# Redesigning a nanobody against an RCK N-terminal domain protein

Target, an RCK N-terminal domain-containing protein from Bacteroidota: MKKFEILLVVKSTAPVIEKLKNHNNINIHLANDEEQAIDQMSARNIDIIVYEGSADFSLRNKLKSLKTILRPDAEIVEYDERNLNALPDDLKMAMEKINSKYDGMPKFFEGPELD

Starting nanobody: QVQLVESGGGLVQPGGRLRLSCAASGFTGSPTFSQWYRQSPGTERELVAAILIRDGRTDYGDSVKGRFTISRDNAKTTVYLEMNSLKPEDTATYYCSAHQKGTEYWGRGTQVTVSS

Modelled complex:
């Protein structure tokens, strides 16, 4: 069974990793700068790129461009460290968007029941 | 000591063309990723184009697709922006950026004015 491949782009990760680590429908890959993000996107079929929304505009724009260049079908999800509880729902929406691109069949069974 | 210097801006009539250059000096090796941005007074900075230096793949902002082309020289130290079919809405200060080893560098900008 396939899982969603998540690239988490963060400089300091503990709270967001703890929020996500016990979900059985995702694999988390880490990058703490643009070179690591390029390496991960080049080497893996990344489905969702996750970054913290208070990051400066430069990181946001870099990730948008890198997504378009390296993984055009990937979704980007921005999270707010002050409202980390919203992240699972935002990921579900991204997963639904990815699954809606497949003719008649979701990419992943077991629907994204993140909590 | 690391510097990015934009050049090639100026005043041009609608429908005209310009070529911007972004020359990099002081880097150890080639940057990994480079972008052109633009900004008009009172607006947010807008992505114009991006290039992955190692293999030349590119991305463009929606408002410039088909009119602008980003490229690099063989030495991978200069990034260009070829601007065709210029419109008054393209009037802005154009900035280049380059990324190396987790650090982003910016030039001071070059002005492009499109006016009849």
């Amino acid at each position: 069974m396939k899982k969603f491949e998540i690239l988490l782009v963060v400089k300091s990760t503990a709270p967001v990793i703890e929020k996500l680590k016990n979900h059985n429908n995702i694999n988390i890959h880490l990058a703490n700068d643009e070179e690591q993000a390029i390496d991960q996107m080049s080497a893996r079929n990344i489905d969702i790129i996750v970054y913290e929304g208070s990051a400066d505009f430069s990181l946001r724009n870099k990730l948008k461009s890198l997504k378009t260049i390296l993984r055009p079908d990937a979704e980007i999800v921005e999270y707010d460290e002050r409202n980390l509880n919203a992240l699972p729902d935002d990921l579900k929406m991204a997963m639904e968007k990815i699954n809606s691109k497949y003719d008649g069949m979701p990419k992943f069974f077991e629907g994204p029941e993140l909590d | 000591q690391v510097q990015l210097v934009e050049s090639g801006g100026g005043l041009v009539q609608p429908g005209g063309r310009l070529r911007l250059s972004c020359a990099a000096s002081g880097f150890t090796g080639s940057p990994t990723f480079s972008q052109w941005y633009r900004q008009s007074p009172g607006t947010e900075r807008e992505l114009v184009a991006a290039i992955l230096i190692r293999d030349g793949r590119t991305d463009y902002g929606d408002s410039v697709k088909g009119r602008f082309t980003i490229s690099r020289d063989n030495a991978k130290t200069t990034v260009y922006l070829e601007m065709n079919s210029l419109k008054p809405e393209d009037t802005a200060t154009y900035y280049c950026s380059a990324h190396q080893k987790g650090t982003e560098y910016w030039g001071r900008g070059t002005q492009v004015t499109v006016s009849s």

The site was mostly helical. On the target, it included an acidic patch (Asp33, Glu34, Glu35), a polar stretch (Asp56, Ser58, Asn61, Lys62, Ser65) and hydrophobic side chains (Ile38, Phe57, Leu66, Ile69, Leu70).

All structures, and the effect of every substitution, were inferred by computation rather than measured. Each round was compared with the baseline, the best design up to that point. Numbering runs sequentially along each chain, not by an antibody scheme, and residues are the nanobody's unless assigned to the target.

## The CDR loops across the site

Round 1 was R57F+E104K. Arg57 in CDR2 had rested on target Ile69, and Glu104 in CDR3 had hydrogen-bonded to target Ser58. With this pair, the nanobody was expected to bind worse. No reliable pose emerged, but a lysine near target Lys62 could have been repelled.

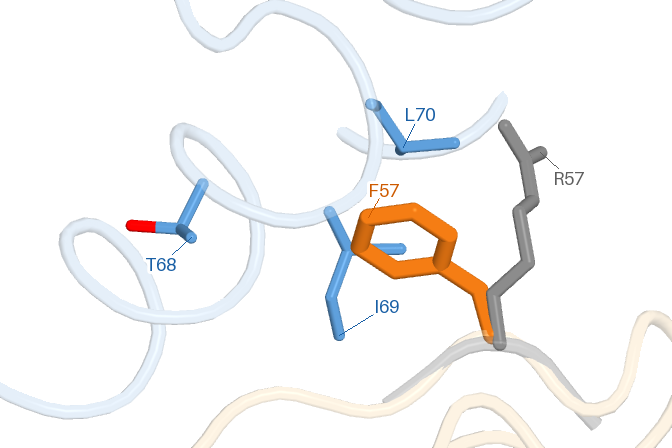
R57F overlaid on the earlier pose by target Thr68, Ile69 and Leu70, with the old side chain gray, the new one orange and target residues blue. Dashes in these pictures mark polar contacts in a single prediction; a bond that most other predictions lack is treated as absent in the text.

Round 2 brought A50W+K101Y. Ala50 in CDR2 had grazed target Ser65 and Ile69, while the Lys101 backbone had hydrogen-bonded to target Glu35. The prediction was a regression from the baseline. The placement was uncertain, though tryptophan may have been too bulky for alanine's spot.

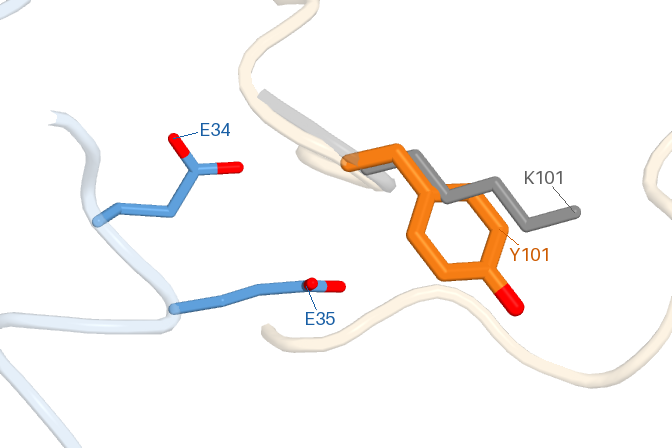
K101Y overlaid on the earlier pose by target Glu34 and Glu35.

Round 3 tried L52Q+H99S. Leu52 had lain against target Ile38, and His99 against target Glu34 and Lys62. The substitutions reduced predicted affinity and left no dependable pose. A polar group at 52 and a small one at 99 could each have cost packing.

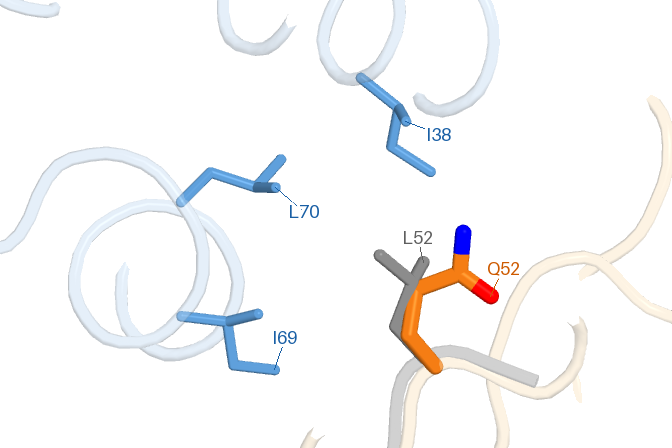
L52Q overlaid on the earlier pose by target Ile38, Ile69 and Leu70.

Round 4, T32S+E104L, replaced the CDR1 threonine touching target Glu35 and the glutamate bonded to target Ser58. Against the baseline, it was computed to be worse. There was no trustworthy pose, but serine offers less surface and leucine's side chain cannot hydrogen-bond.

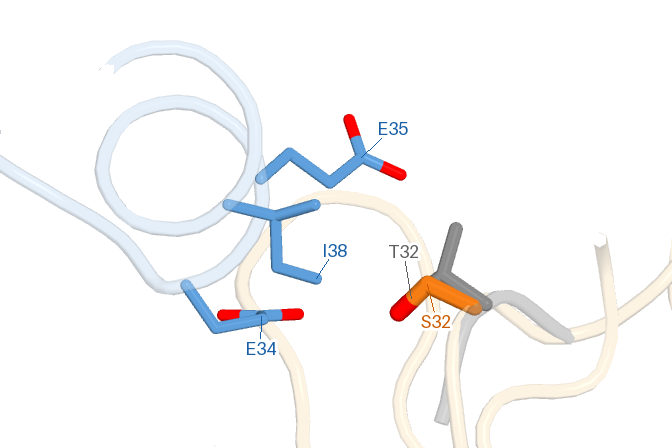
T32S overlaid on the earlier pose by target Glu34, Glu35 and Ile38.

Round 5 was R54T+K101R. Arg54 had only brushed target Ile38, Asp39 and Ser42, and Lys101 had bonded to target Glu35 through its backbone. As modelled, the variant seemed about the same as a binder, although its pose was uncertain. Perhaps little depended on Arg54 here, and arginine preserved the charge at 101.

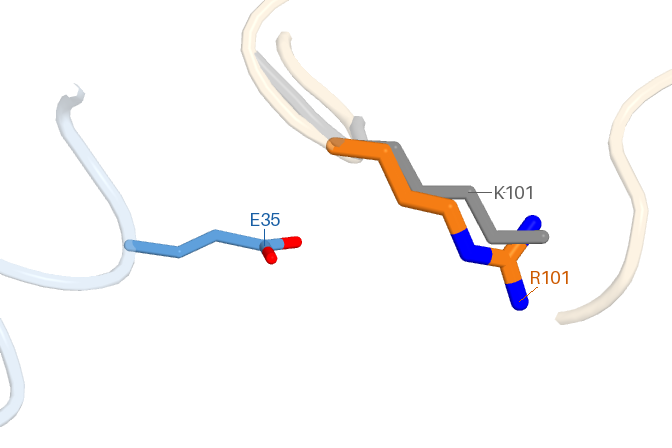
K101R overlaid on the earlier pose by target Glu35.

Round 6, R54F+E104T, changed that same peripheral arginine and the partner of target Ser58. Given these, the nanobody was predicted to bind worse. With no settled pose, I could only suspect the loss of the acid at 104.

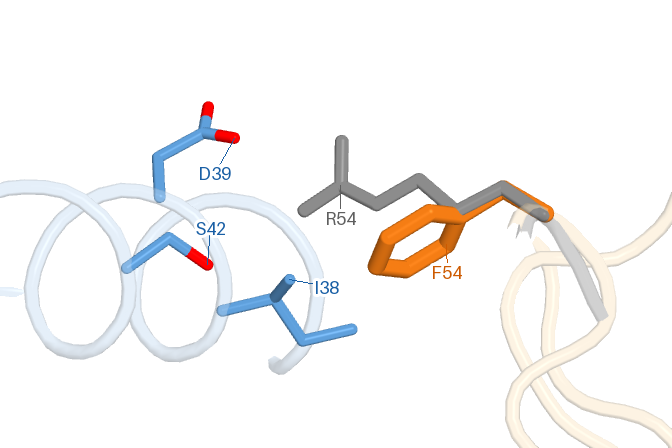
R54F overlaid on the earlier pose by target Ile38, Asp39 and Ser42.

Round 7 combined H99Y+E104D in CDR3, where histidine had touched target Glu34 and Lys62 and glutamate had bonded to target Ser58. This was a predicted improvement and became the baseline. Tyr99 kept histidine's contacts, added a hydrogen bond to target Glu34 and reached target Glu35. Asp104 retained the bond to target Ser58 and formed a salt bridge with target Lys62, despite lying near the like charge of target Glu34.

Elsewhere, Thr32 and Asp59 gained hydrogen bonds to target Glu35 and Ser65 respectively, and framework Tyr37 met target Phe57. A longer ring and a shorter acid probably seated the loop better, but their contributions could not be separated.

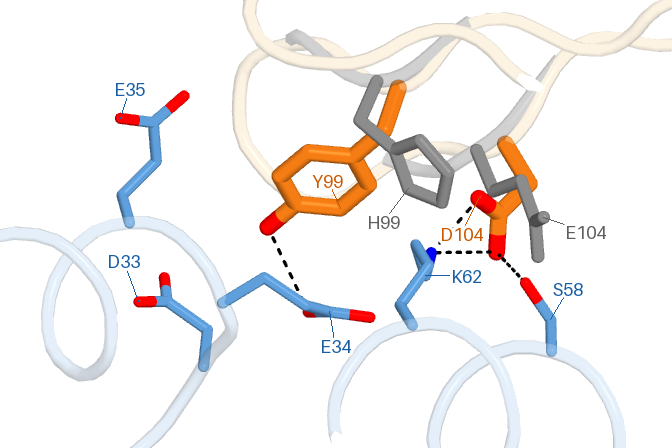
H99Y+E104D by target Asp33, Glu34, Glu35, Ser58 and Lys62.

Round 8 was D55N+R57K in CDR2. Asp55 had made no consistent contact, and Arg57 had leaned on target Ile69. The substitutions enhanced predicted affinity, and both were carried forward. Lys57 stayed on target Ile69, Asn55 just reached target Leu70, and Leu52 gained contact with both. Removing a charge and slimming residue 57 may have let the loop settle against this hydrophobic patch.

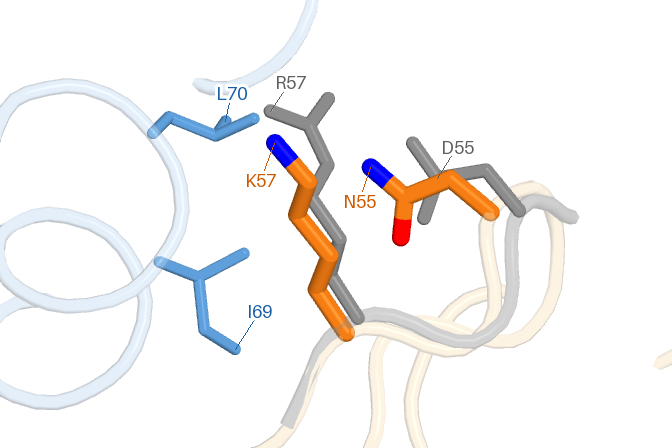
D55N+R57K by target Ile69 and Leu70.

Round 9 tried Y99V+G102L. Tyr99 had bonded to target Glu34 and touched target Glu35 and Lys62, while Gly102 had skimmed target Glu35. The computed result was far worse than the baseline.

Val99 still touched target Glu34 and Lys62 but lost the hydrogen bond. Leu102 lay against target Val9, Lys11, Asn32, Asp33 and Glu34, bonding to the last through its backbone. The Lys101 backbone switched from target Glu35 to Glu34, and Thr32 lost its bond to target Glu35. Gln35 gained contacts with target Lys62 and Ser65, while Asp59 lost its packing on the latter. The new contacts apparently did not compensate for those disrupted.

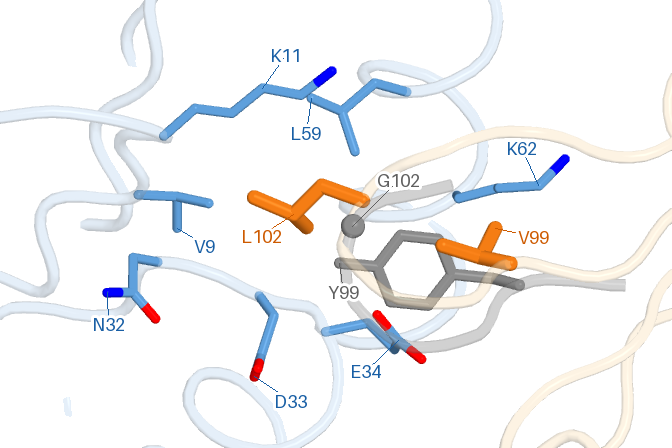
Y99V+G102L by target Glu34, Lys62 and nearby residues, with the old binder overlaid on the new pose.

## The faces opposite target Lys62 and Ser65

Round 10 was A50I+D59G. Ala50 had grazed target Ser65, while Asp59 had hydrogen-bonded to it and also touched target Thr68 and Ile69. The modelled variant seemed a far weaker binder and had no clear pose. Glycine removed the side chain behind those contacts, and isoleucine may have crowded the helix.

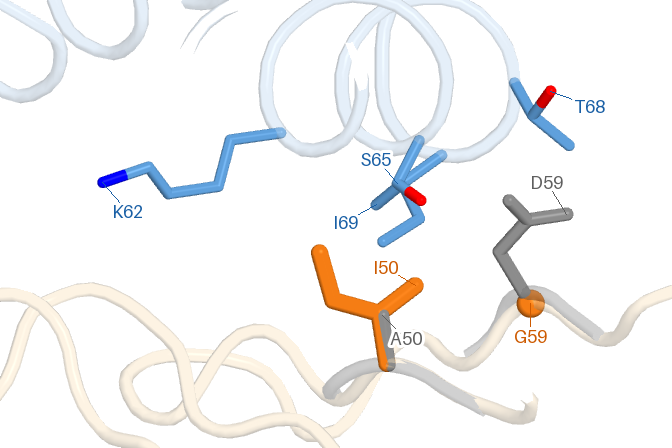
A50I+D59G overlaid on the earlier pose by target Lys62, Ser65, Thr68 and Ile69.

Round 11 brought T32G+F33W in CDR1. Thr32 had bonded to target Glu35, and Phe33 had sat against target Lys62, Ser65, Leu66 and Ile69. With this pair, binding was expected to be far worse. The pose was unreliable, but lost packing at 32 and excess bulk at 33 were plausible causes.

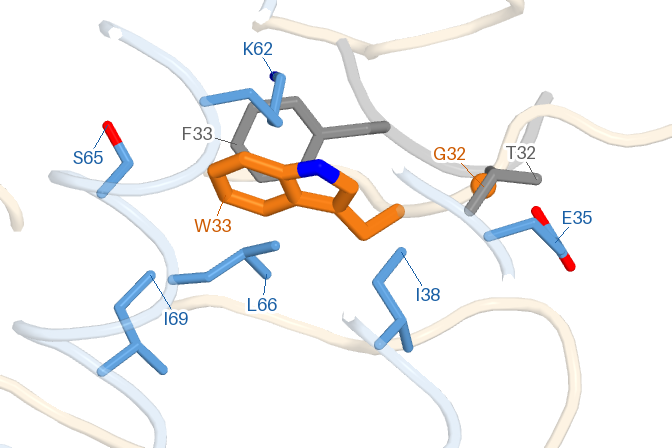
T32G+F33W by target Glu35, Lys62, Leu66 and nearby residues.

Round 12, Y99H+D104E, restored the original CDR3. Tyr99 had bonded to target Glu34, and Asp104 to target Ser58 and Lys62, despite the nearby acids Glu34 and Asp56 on the target. The prediction was a large regression, with no convincing pose. This supported the pair's value without showing which member mattered more.

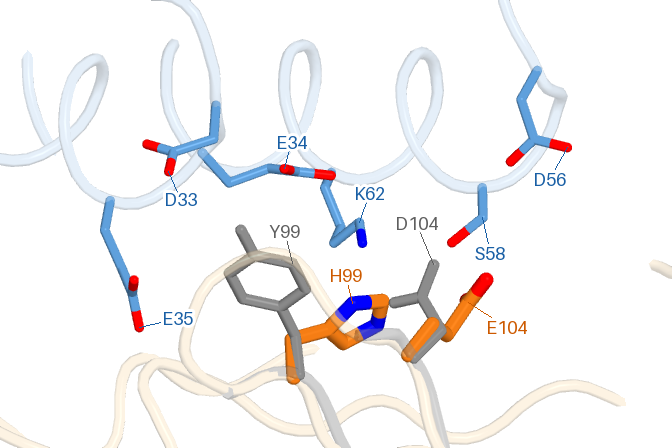
Y99H+D104E overlaid on the earlier pose by target Glu34, Ser58, Lys62 and nearby residues.

Round 13 was F33T+D59N. Phe33 had covered target Lys62, Ser65, Leu66 and Ile69, and Asp59 had bonded to target Ser65. The substitutions sharply reduced predicted affinity, and the placement was doubtful. Threonine was possibly too short and polar, and asparagine kept aspartate's shape without its charge.

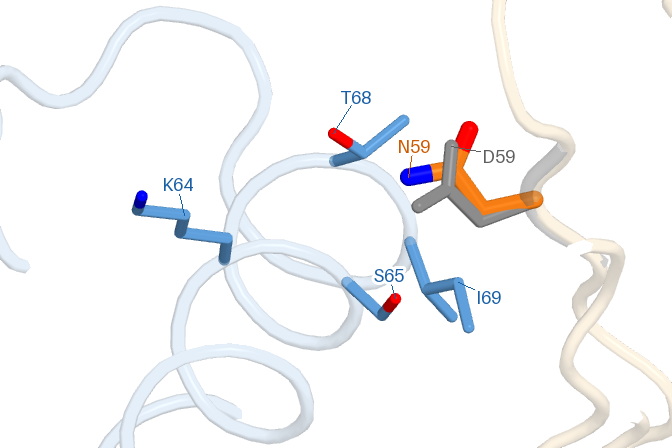
D59N overlaid on the earlier pose by target Lys64, Ser65, Thr68 and Ile69.

Round 14, D59Q+Y99Q, replaced the residues hydrogen-bonded to target Ser65 and Glu34 respectively. Relative to the baseline, it was computed to be far worse, without a secure pose. Glutamine can hydrogen-bond too, so the missing charge, ring or geometry may have mattered.

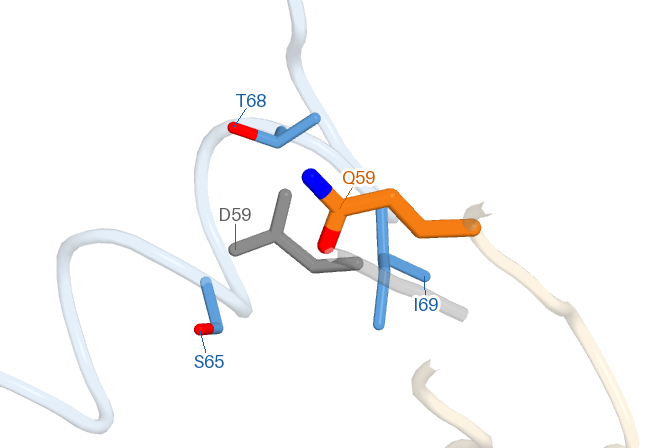
D59Q by target Ser65, Thr68 and Ile69.

Round 15 tried G102R+D104T. Gly102 had lightly touched target Glu35, and Asp104 had engaged target Ser58 and Lys62. In the model, this seemed a much weaker binder, with no well-defined position. Threonine could not keep the salt bridge, and the loop may have needed glycine's flexibility.

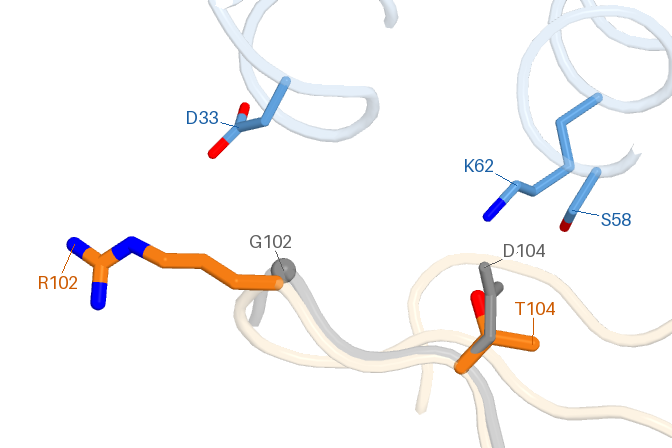
G102R+D104T overlaid on the earlier pose by target Asp33, Ser58 and Lys62.

Round 16 was F33L+A50K. Phe33 had lain along the target helix from Lys62 to Ile69, with Ala50 just touching target Ser65. Given these, the nanobody was predicted to bind far worse. No firm pose resulted. Lysine may have put bulk and charge in a tight spot, so leucine could not be judged alone.

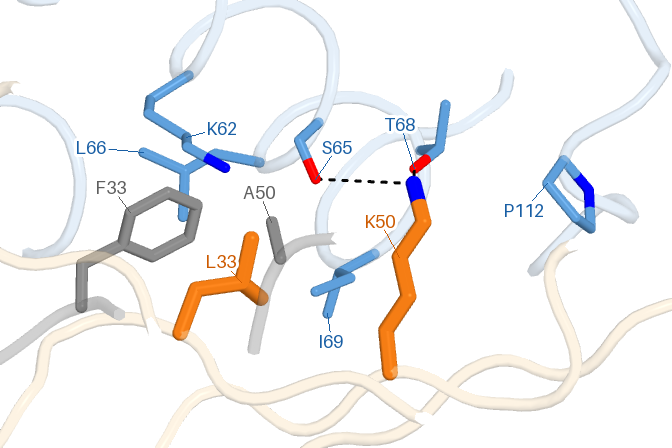
F33L+A50K by target Lys62, Ser65, Leu66, Ile69 and nearby residues.

Round 17 brought T32I+F33M. Thr32 had bonded to target Glu35, and Phe33 had contacted target Lys62, Ser65, Leu66 and Ile69. This was a predicted improvement and became the baseline. Ile32 touched target Glu35 without a hydrogen bond, Met33 kept only target Lys62 and Leu66, and Gln35 gained contact with target Lys62. Tyr99 and the Lys101 backbone both lost contact with target Glu35. These contacts did not explain the gain, though flexible methionine may have fitted the helix more comfortably.

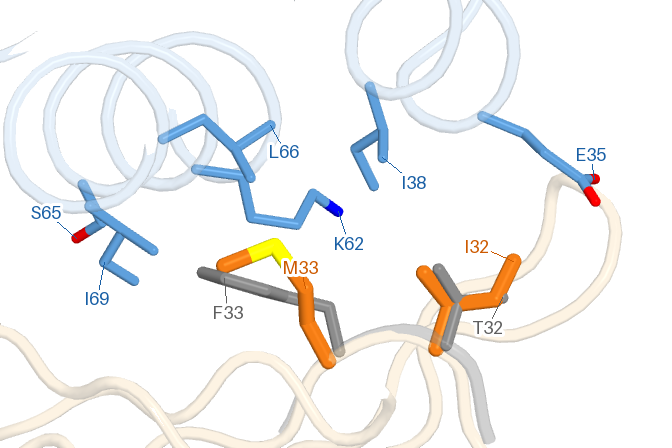
T32I+F33M by target Glu35, Lys62, Leu66 and nearby residues.

## The whole interface

The best design carried T32I+F33M+D55N+R57K+H99Y+E104D. It was predicted to bind far better than the start, with a confidently modelled interface.

Final nanobody: QVQLVESGGGLVQPGGRLRLSCAASGFTGSPIMSQWYRQSPGTERELVAAILIRNGKTDYGDSVKGRFTISRDNAKTTVYLEMNSLKPEDTATYYCSAYQKGTDYWGRGTQVTVSS

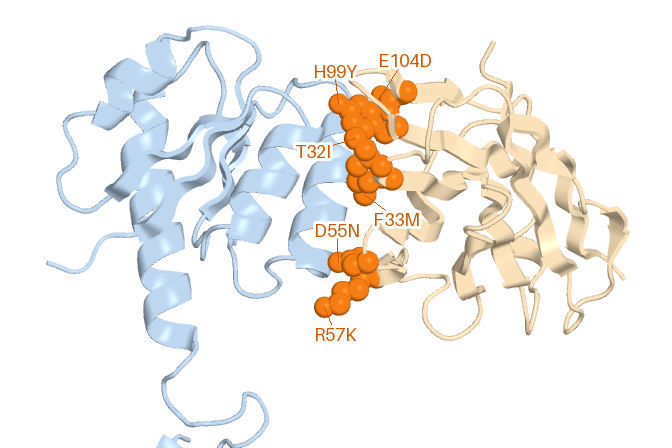
The final complex, with the target pale blue, the nanobody pale orange and side chains that differ from the start as orange spheres.

Since substitutions always came in pairs, preferences at single positions remained inferences. The predictions favored three polar anchors: Tyr99 bonded to target Glu34, a short acid at 104 engaging target Ser58 and Lys62, and Asp59 bonded to target Ser65.

Around those, they favored nonpolar packing: Ile32 on target Glu35, Met33 on target Lys62 and Leu66, and Leu52 on target Leu66, Ile69 and Leu70. Lys57, accompanied by neutral Asn55, lay on target Ile69. The retained Gln35, Tyr37 and Arg54 completed the interface, meeting target Lys62, Phe57 and Asn61, and Ser42 respectively.

The predictions argued against enlarging Ala50 or Gly102, shrinking residue 32, putting tryptophan or threonine at 33, making residue 52 polar, replacing Tyr99, or removing the acid at 59 or 104.